# A nanobody against a Caudoviricetes phospholipase

The target, a phospholipase from Caudoviricetes (possibly one domain of it): MPEAARKDQQDDVHSPDGTGDCCGDPTTQKTDEGSNNVFVNGFGVVREGDKMITHNSDDGGCCVPHAPVLTTFSSSVYINGKRAGRKGDMYEDHEIITGSTSVFIGG

The starting nanobody, numbered sequentially along its chain rather than by antibody convention: QVQLVESGGGLVQSGDSLRLSCTASGRKFPLNKMGWYRQAPGKRRELVADINLRGRAYYADSVKGRFTISRDNTKDTVYLQMNSLKPEDTAVYYCNAFVRAEKVLYWGKGTQVTVSS

Predicted complex (target, then binder):
């Protein structure tokens, strides 16, 4: 049962965007948007369509900023009418790699 | 629509090497990212390695120094050279490819790798 993912840079997201050629952005990026009123460990839960932190992509040229949205999520648990995000869910090709150690969201 | 076909899986003994291949067909746009994930029975899918269009690679800590990802953009093919295999590397290995122009992540159907002691 996957760990709930939390907004405001509380969870790590693996970014497969290139680093080191002309953009120095790390391959570990962060969550950003989420619920303003449903909390896990004091932070809002990330949801369907919420953005991760803006960071540079090496696709289409050096240092192109983008903020992928959450595109996979729980099939059955909703937060504010949007499906909830967990560790293992994807912001396009970016994977959430951490989550709450105490709260889990199935589905 | 992009279709990904993995090959090269099999049964080997601990310490052996295997080379996985994954070839994409049907693309209209560049394959901006390609990668390998694996899933063992009863475990969650995990990233093994990924590689961008310019050849920059990332590896999970559990495979660093043993596995090498590479890609041949003229053949739309990604490879995973797996050396010094261990029983804990036993899993179904899935290829994926991200097409930024479409914002779609494509997945292969997987190839089984079994490492016996």
């Amino acid at each position: 049962m996957p760990e709930a993912a939390r907004k405001d840079q509380q969870d790590d997201v693996h970014s497969p965007d290139g680093t080191g050629d002309c953009c120095g952005d790390p391959t570990t990026q962060k969550t950003d948007e989420g619920s303003n009123n449903v909390f896990v460990n004091g932070f809002g839960v990330v949801r369907e369509g919420d953005k991760m932190i803006t960071h540079n992509s090496d696709d289409g040229g050096c240092c192109v900023p983008h903020a992928p949205v959450l595109t996979t999520f729980s099939s059955s648990v909703y937060i504010n009418g949007k499906r909830a995000g967990r560790k293992g869910d994807m912001y396009e090709d970016h994977e959430i790699i951490t989550g709450s150690t105490s709260v889990f969201i199935g589905g | 629509q992009v279709q990904l076909v993995e090959s090269g899986g099999g049964l080997v003994q601990s310490g052996d090497s295997l080379r996985l291949s994954c070839t994409a067909s049907g693309r209209k746009f560049p394959l901006n990212k390609m990668g390998w994930y694996r899933q063992a029975p009863g475990k969650r899918r995990e990233l093994v390695a990924d590689i961008n269009l310019r050849g920059r690679a990332y590896y999970a800590d559990s495979v660093k120094g043993r596995f090498t990802i590479s890609r041949d953009n003229t053949k739309d093919t990604v490879y995973l050279q797996m050396n010094s295999l261990k029983p804990e590397d036993t899993a179904v290995y899935y290829c994926n490819a991200f097409v930024r122009a479409e914002k779609v992540l494509y997945w292969g159907k997987g190839t089984q790798v079994t490492v016996s002691s």

All structures and changes in binding here are computational predictions, not measurements.

## CDR2 and the surface around target His14

Do the binder substitutions Arg54→Gly, Tyr58→Pro, Phe98→Tyr and Leu105→Arg together help or hinder predicted binding?

Result: They hinder it greatly, leaving no reliable pose. In the parent sequence (the best design so far), Tyr58 in CDR2 rests against target His14, and Phe98 in CDR3 against target Glu92 and Asp93. Arg54 and Leu105 only graze the target. Altering the aromatic contacts may be the cause, but this mutant cannot separate the effects.

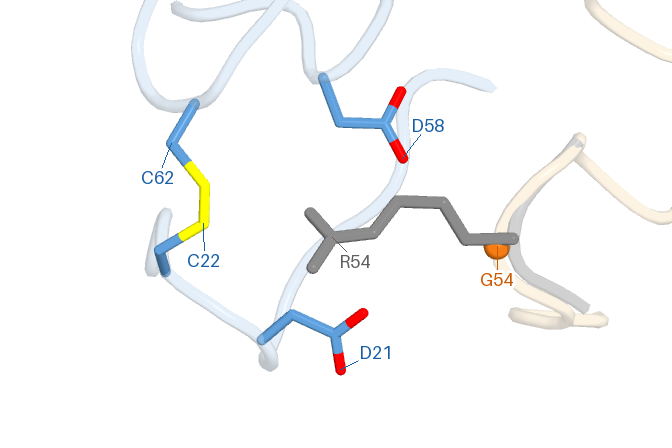
Arg54→Gly, overlaid on the parent's pose, near target Asp21, Cys22, Asp58 and Cys62, with the old side chain gray, the new residue orange and the target blue. Each close-up shows one of several predicted models, with close polar atoms joined by dashes; the text goes by what most predictions agree on, which may be fewer bonds.

Is it true that Tyr58→His alone leaves predicted binding unaffected?

Result: No, it drops sharply. The parent's tyrosine lies against target His14, whereas the mutant has no dependable placement. Histidine is also aromatic, but its smaller, more polar ring may cover that target residue less well.

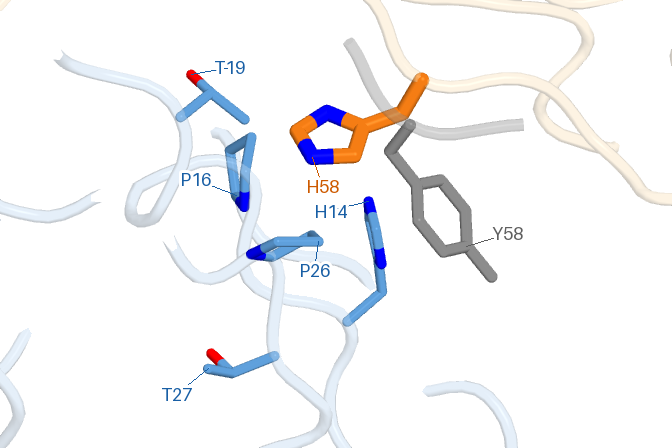
Tyr58→His near target His14, Pro16, Thr19 and Pro26.

With Tyr58→Ile, would you expect a stronger or weaker binder?

Result: Much weaker in the prediction, again without a settled pose. Isoleucine is hydrophobic but branched, with no flat face to offer target His14. Taken with the histidine mutant, this suggests that the position needs a broad, largely nonpolar ring.

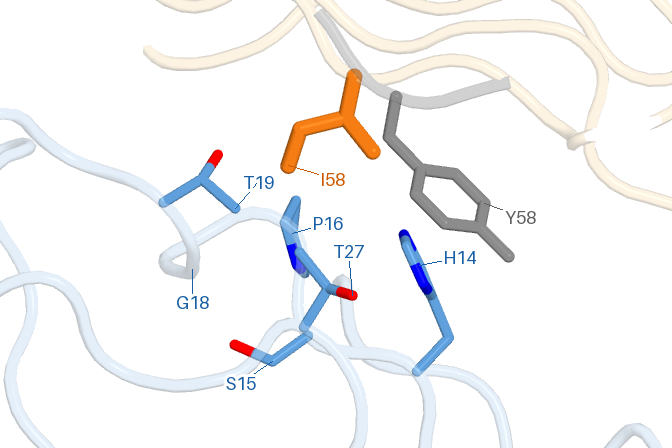
Tyr58→Ile near target His14, Pro16, Gly18 and Thr19.

What do Asp50→Asn, Arg54→Asn and Arg56→Leu in CDR2, with Arg100→Asn in CDR3, do to the modelled strength of the complex?

Result: They weaken it. Asn50 keeps the hydrogen bond to target His14 but loses the packing there, and the binder's framework Tyr37 loses its hydrogen bond to target Glu95. Leu56 gains contact with target Gly20, Asn100 adds a hydrogen bond to target Asp59, and Asn54 merely brushes target Asp21. Removing three arginines near an acidic surface may outweigh those gains.

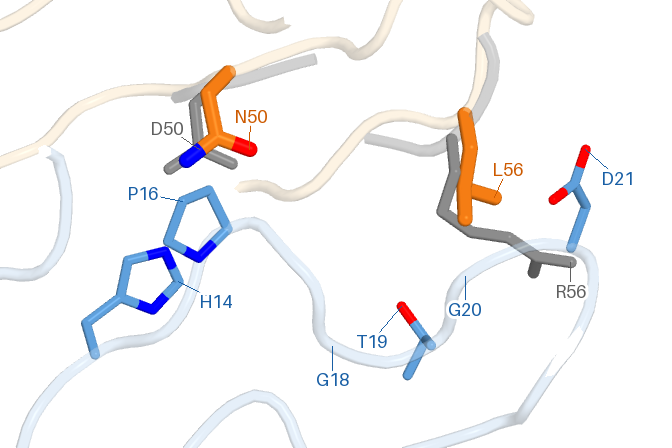
Arg56→Leu and Asp50→Asn near target His14, Pro16, Gly20 and Asp21.

## CDR3 and the patch at target Glu92 and Asp93

Is the predicted effect of Phe98→Leu on affinity enhancing, neutral or detrimental?

Result: Severely detrimental. The parent's ring lies across target Glu92 and Asp93, and with leucine no convincing complex emerges. Even acidic residues offer carbon and backbone surfaces to pack against, and a shorter, branched side chain probably covers them poorly.

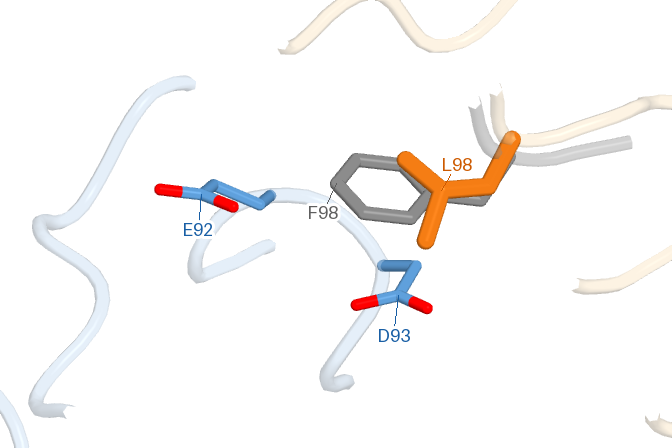
Phe98→Leu beside target Glu92 and Asp93.

What is your verdict on Lys103→Leu in CDR3: a help, a hindrance or neither for predicted binding?

Result: A hindrance. Leucine packs against target Glu92, which lysine only skims, and binder Arg56 gains contact with target Thr19. However, framework Arg44 loses its contact with target Pro2 and its hydrogen bond to the backbone of target Lys87. The extra packing may not repay the removal of a positive charge beside a glutamate.

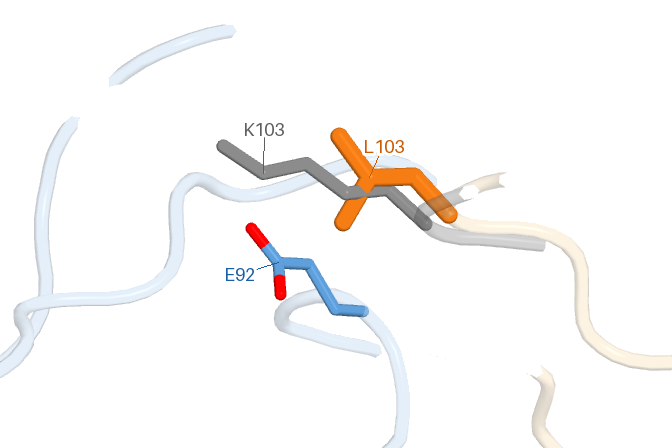
Lys103→Leu beside target Glu92.

Does modelled binding stay the same with Asp50→Gly, Arg54→Ser, Arg56→Tyr and Tyr58→Gln, all in CDR2?

Result: No, it falls steeply, and the pose becomes uncertain. Arg54 and Arg56 have little contact to lose, but Asp50 and Tyr58 both engage target His14. Replacing that pair is a plausible cause, although no substitution is isolated here.

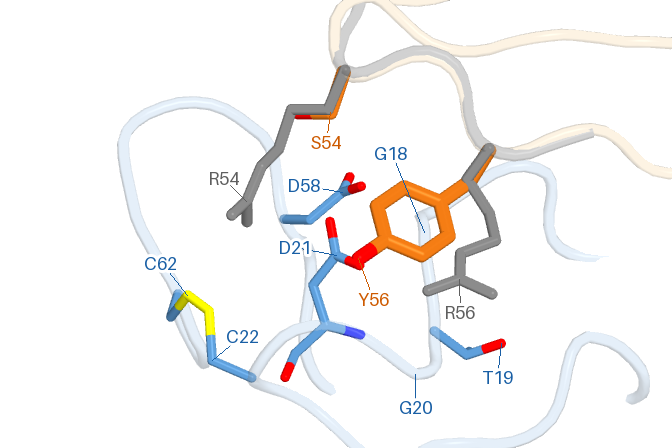
Arg56→Tyr and Arg54→Ser, overlaid on the parent's pose, near target Thr19, Gly20, Asp21 and Asp58.

If Phe98→Lys is made, is the predicted binder stronger or weaker?

Result: Far weaker. A positive charge might seem suited to target Glu92 and Asp93, yet the mutant finds no reliable fit. The phenylalanine's packing seems to supply something that a flexible, charged chain cannot.

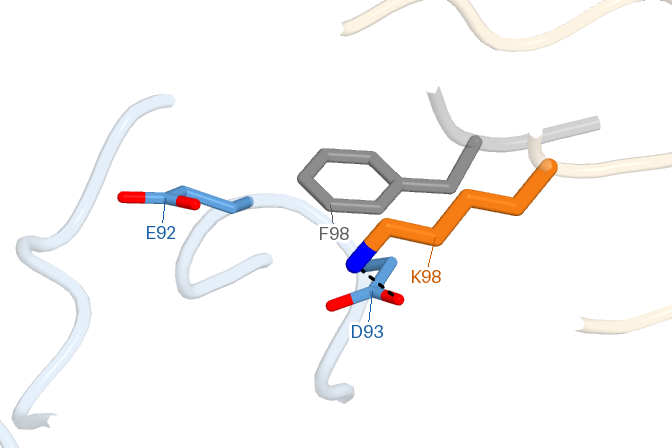
Phe98→Lys beside target Glu92 and Asp93.

How do Lys33→Arg, Arg54→Tyr, Phe98→Trp and Arg100→Lys change the computed strength of the complex?

Result: They reduce it greatly, with no trustworthy pose. In the parent, Lys33 in CDR1 rests on target Pro16 and Asp93, and Arg100 on target Asp59. Both positions stay positive. Tryptophan may be too bulky for the space Phe98 fills, but the other substitutions could share the blame.

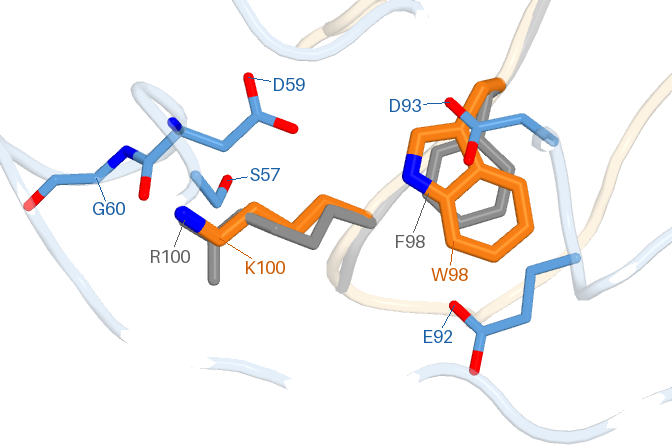
Arg100→Lys and Phe98→Trp, overlaid on the parent's pose, near target Ser57, Asp59, Glu92 and Asp93.

## Across the three CDR loops

How would you classify Leu53→Arg in CDR2 for predicted affinity: enhancing, neutral or detrimental?

Result: Enhancing, and this mutant becomes the parent sequence. Neither side chain touches the target consistently, so direct contacts do not explain the gain. Longer-range attraction to the acidic target is one possibility.

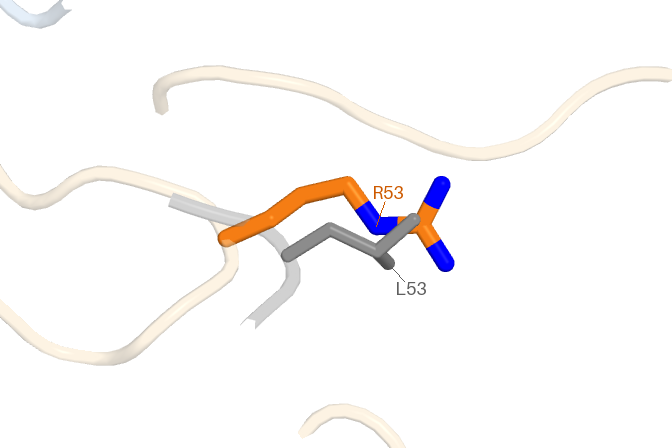
Leu53→Arg, with no target residue close enough to be drawn.

On this new parent, are Asp50→Asn, Arg54→Phe, Phe98→Tyr and Lys103→Arg a help or a hindrance to modelled binding?

Result: A major hindrance, leaving the placement unresolved. Asp50 and Phe98 have firm target contacts in the parent, while Arg54 and Lys103 have only glancing ones. An earlier mutant holds a pose with Asn50, whereas both mutants carrying Tyr98 lack one. That casts suspicion on the added hydroxyl without proving it responsible.

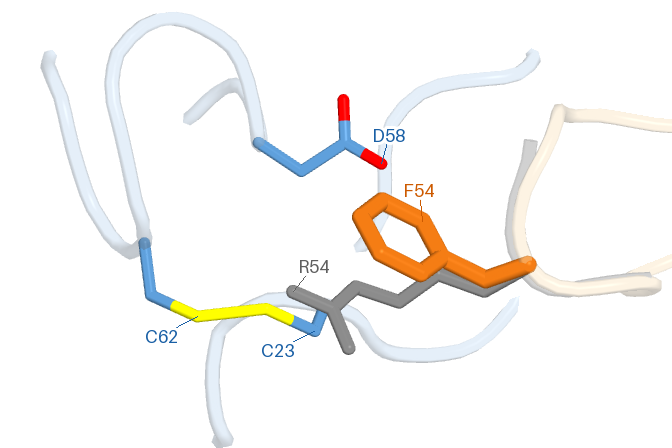
Arg54→Phe, overlaid on the parent's pose, near target Cys23, Asp58 and Cys62.

Is it true that Lys33→Arg alone leaves predicted binding unaffected?

Result: Yes, essentially. Arginine lies against target Pro16 and Asp93 just as lysine does, so either long, positive side chain seems to serve. Binder Arg44 loses its hydrogen bond to the backbone of target Lys87 with little apparent cost. The parent keeps Lys33.

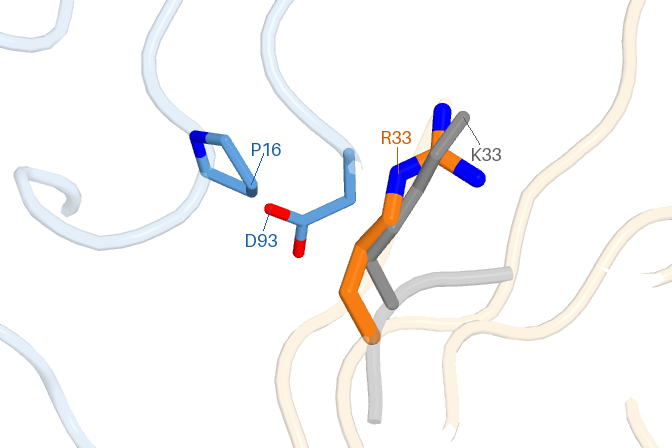
Lys33→Arg beside target Pro16 and Asp93.

Would you expect Phe98→Met to give a stronger or weaker binder?

Result: Weaker in the prediction, although methionine still packs against target Glu92 and Asp93. Binder Leu105 and Arg56 pick up contacts with target Asp93 and Thr19, respectively. Meanwhile, Arg56 loses its packing and salt bridge with target Asp25, and binder Asn52 loses its hydrogen bond to the backbone of target Gly24. A long, pliable, nonpolar chain appears to be only a partial stand-in for the ring.

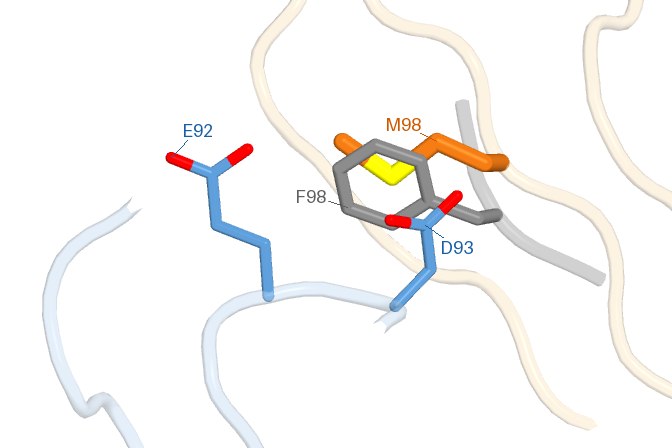
Phe98→Met beside target Glu92 and Asp93.

What does Asp50→Lys do to the modelled strength of the complex?

Result: It weakens it drastically, and no firm pose remains. The short aspartate hydrogen-bonds to target His14 and sits snugly against it. Lysine is longer and cannot accept a hydrogen bond, which probably spoils this pairing despite the target's many acidic residues.

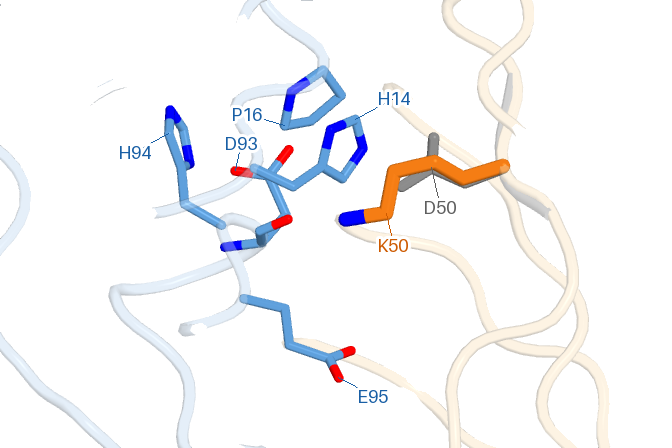
Asp50→Lys, overlaid on the parent's pose, near target His14, Pro16, Asp93 and Glu95.

Does Phe98→Val count as enhancing, neutral or detrimental for computed affinity?

Result: Strongly detrimental, with no credible docking. Valine is probably too short to span target Glu92 and Asp93 as the ring does. As with leucine, hydrophobicity alone appears insufficient.

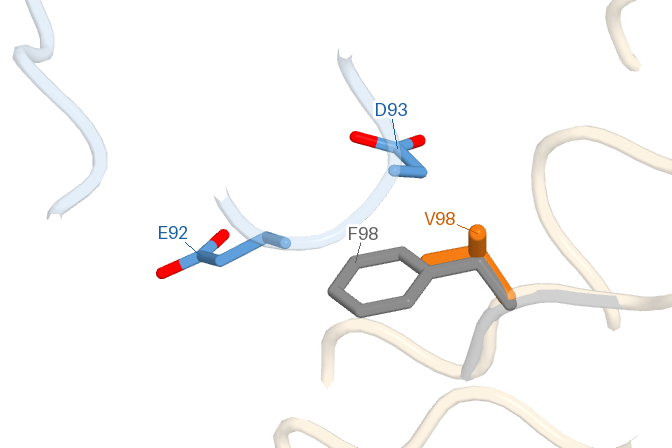
Phe98→Val, overlaid on the parent's pose, beside target Glu92 and Asp93.

What is your verdict on Lys33→Arg, Arg54→His, Tyr58→Phe and Leu105→Pro together for predicted binding?

Result: A help, and all four pass into the parent sequence. Arg33 keeps its packing and adds a salt bridge to target Glu95. His54 hydrogen-bonds to target Asp58, which arginine only grazes. Phe58 stays against target His14 but gives up the contact with target Pro26, suggesting that the ring matters more than the hydroxyl.

Pro105 loses leucine's faint contacts, and binder Arg44 loses its hydrogen bond to target Lys87, while binder Lys103 now packs and forms a salt bridge with target Glu92. No single substitution can take the credit, and Lys33→Arg is neutral by itself.

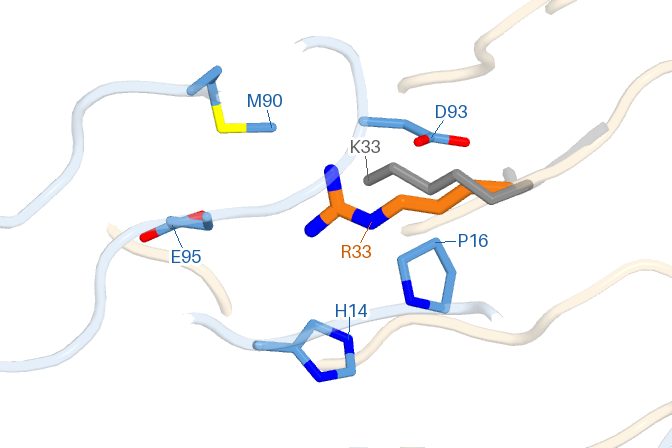
Lys33→Arg near target His14, Pro16, Asp93 and Glu95.

## The charged residues of CDR3

Does Arg100→Tyr leave the expected binding unchanged?

Result: No, it drops a long way, and the pose is no longer dependable. In this parent, Arg100 forms salt bridges with target Asp17 and Asp93, hydrogen-bonds to target Ser57 and packs against target Asp59 and Asp93. Tyrosine supplies bulk but no charge, so it probably cannot hold this acidic cluster.

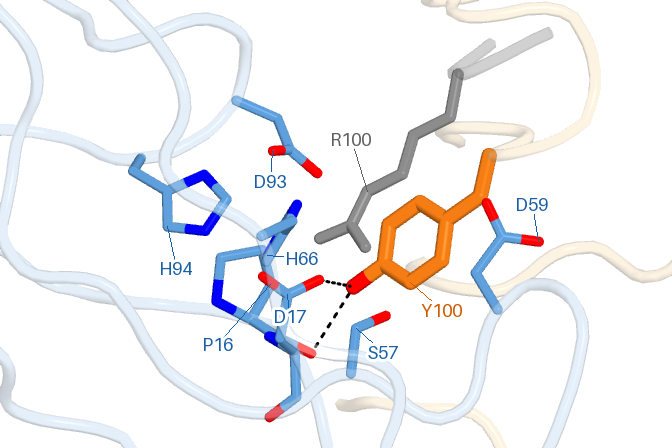
Arg100→Tyr near target Asp17, Ser57, Asp59 and Asp93.

With Lys103→Ala, would you call the modelled binder stronger or weaker?

Result: Weaker. Alanine gives up both the packing and the salt bridge with target Glu92, and binder Asn52 loses its packing against target Pro16. Since leucine also does worse here in an earlier parent, the positive charge seems to matter.

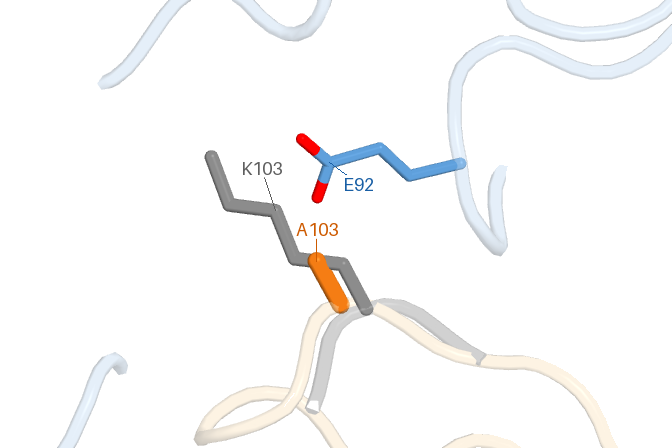
Lys103→Ala beside target Glu92.

## The whole interface

The best design carries Lys33→Arg, Leu53→Arg, Arg54→His, Tyr58→Phe and Leu105→Pro. It is predicted to bind far better than the starting nanobody, with a confidently modelled interface.

Its sequence: QVQLVESGGGLVQSGDSLRLSCTASGRKFPLNRMGWYRQAPGKRRELVADINRHGRAFYADSVKGRFTISRDNTKDTVYLQMNSLKPEDTAVYYCNAFVRAEKVPYWGKGTQVTVSS

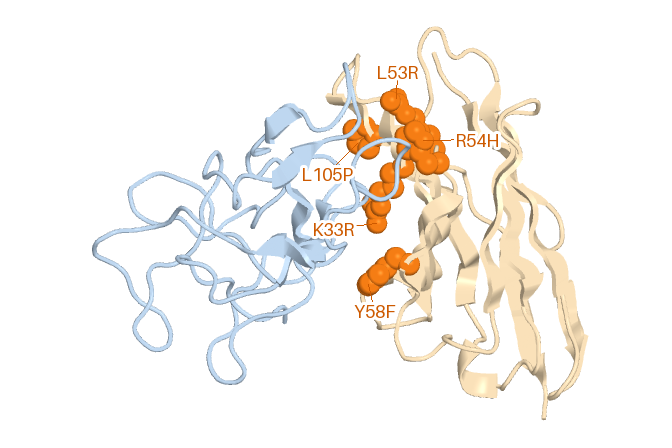
The whole final complex, with the target pale blue, the binder pale orange and the side chains that differ from the start as orange spheres.

The predictions favor a binder that combines well-fitted aromatic rings with positive charges facing the target's acidic loops. Binder position 98 prefers phenylalanine against target Glu92 and Asp93. Target His14 is best met by phenylalanine or tyrosine at binder position 58, together with the short hydrogen-bond acceptor Asp50.

Around these, the models favor binder Arg100 among target Asp17 and Asp93, Lys103 beside target Glu92, and arginine or lysine at position 33. Arg53 is favored too, and in the final complex it forms a salt bridge with target Asp59. Binder His54 offers a hydrogen bond to target Asp58, though its separate value is untested. The same holds for the framework contacts of Tyr37 and Leu47 with target Glu95, and of Arg44 with target Pro2 and Glu3.

The predictions argue against giving up the ring at binder position 98, putting histidine or isoleucine at 58, and removing the charge at 100 or 103. Added positive charge is favored only in the right place: lysine at position 50 or 98 is predicted to weaken binding severely.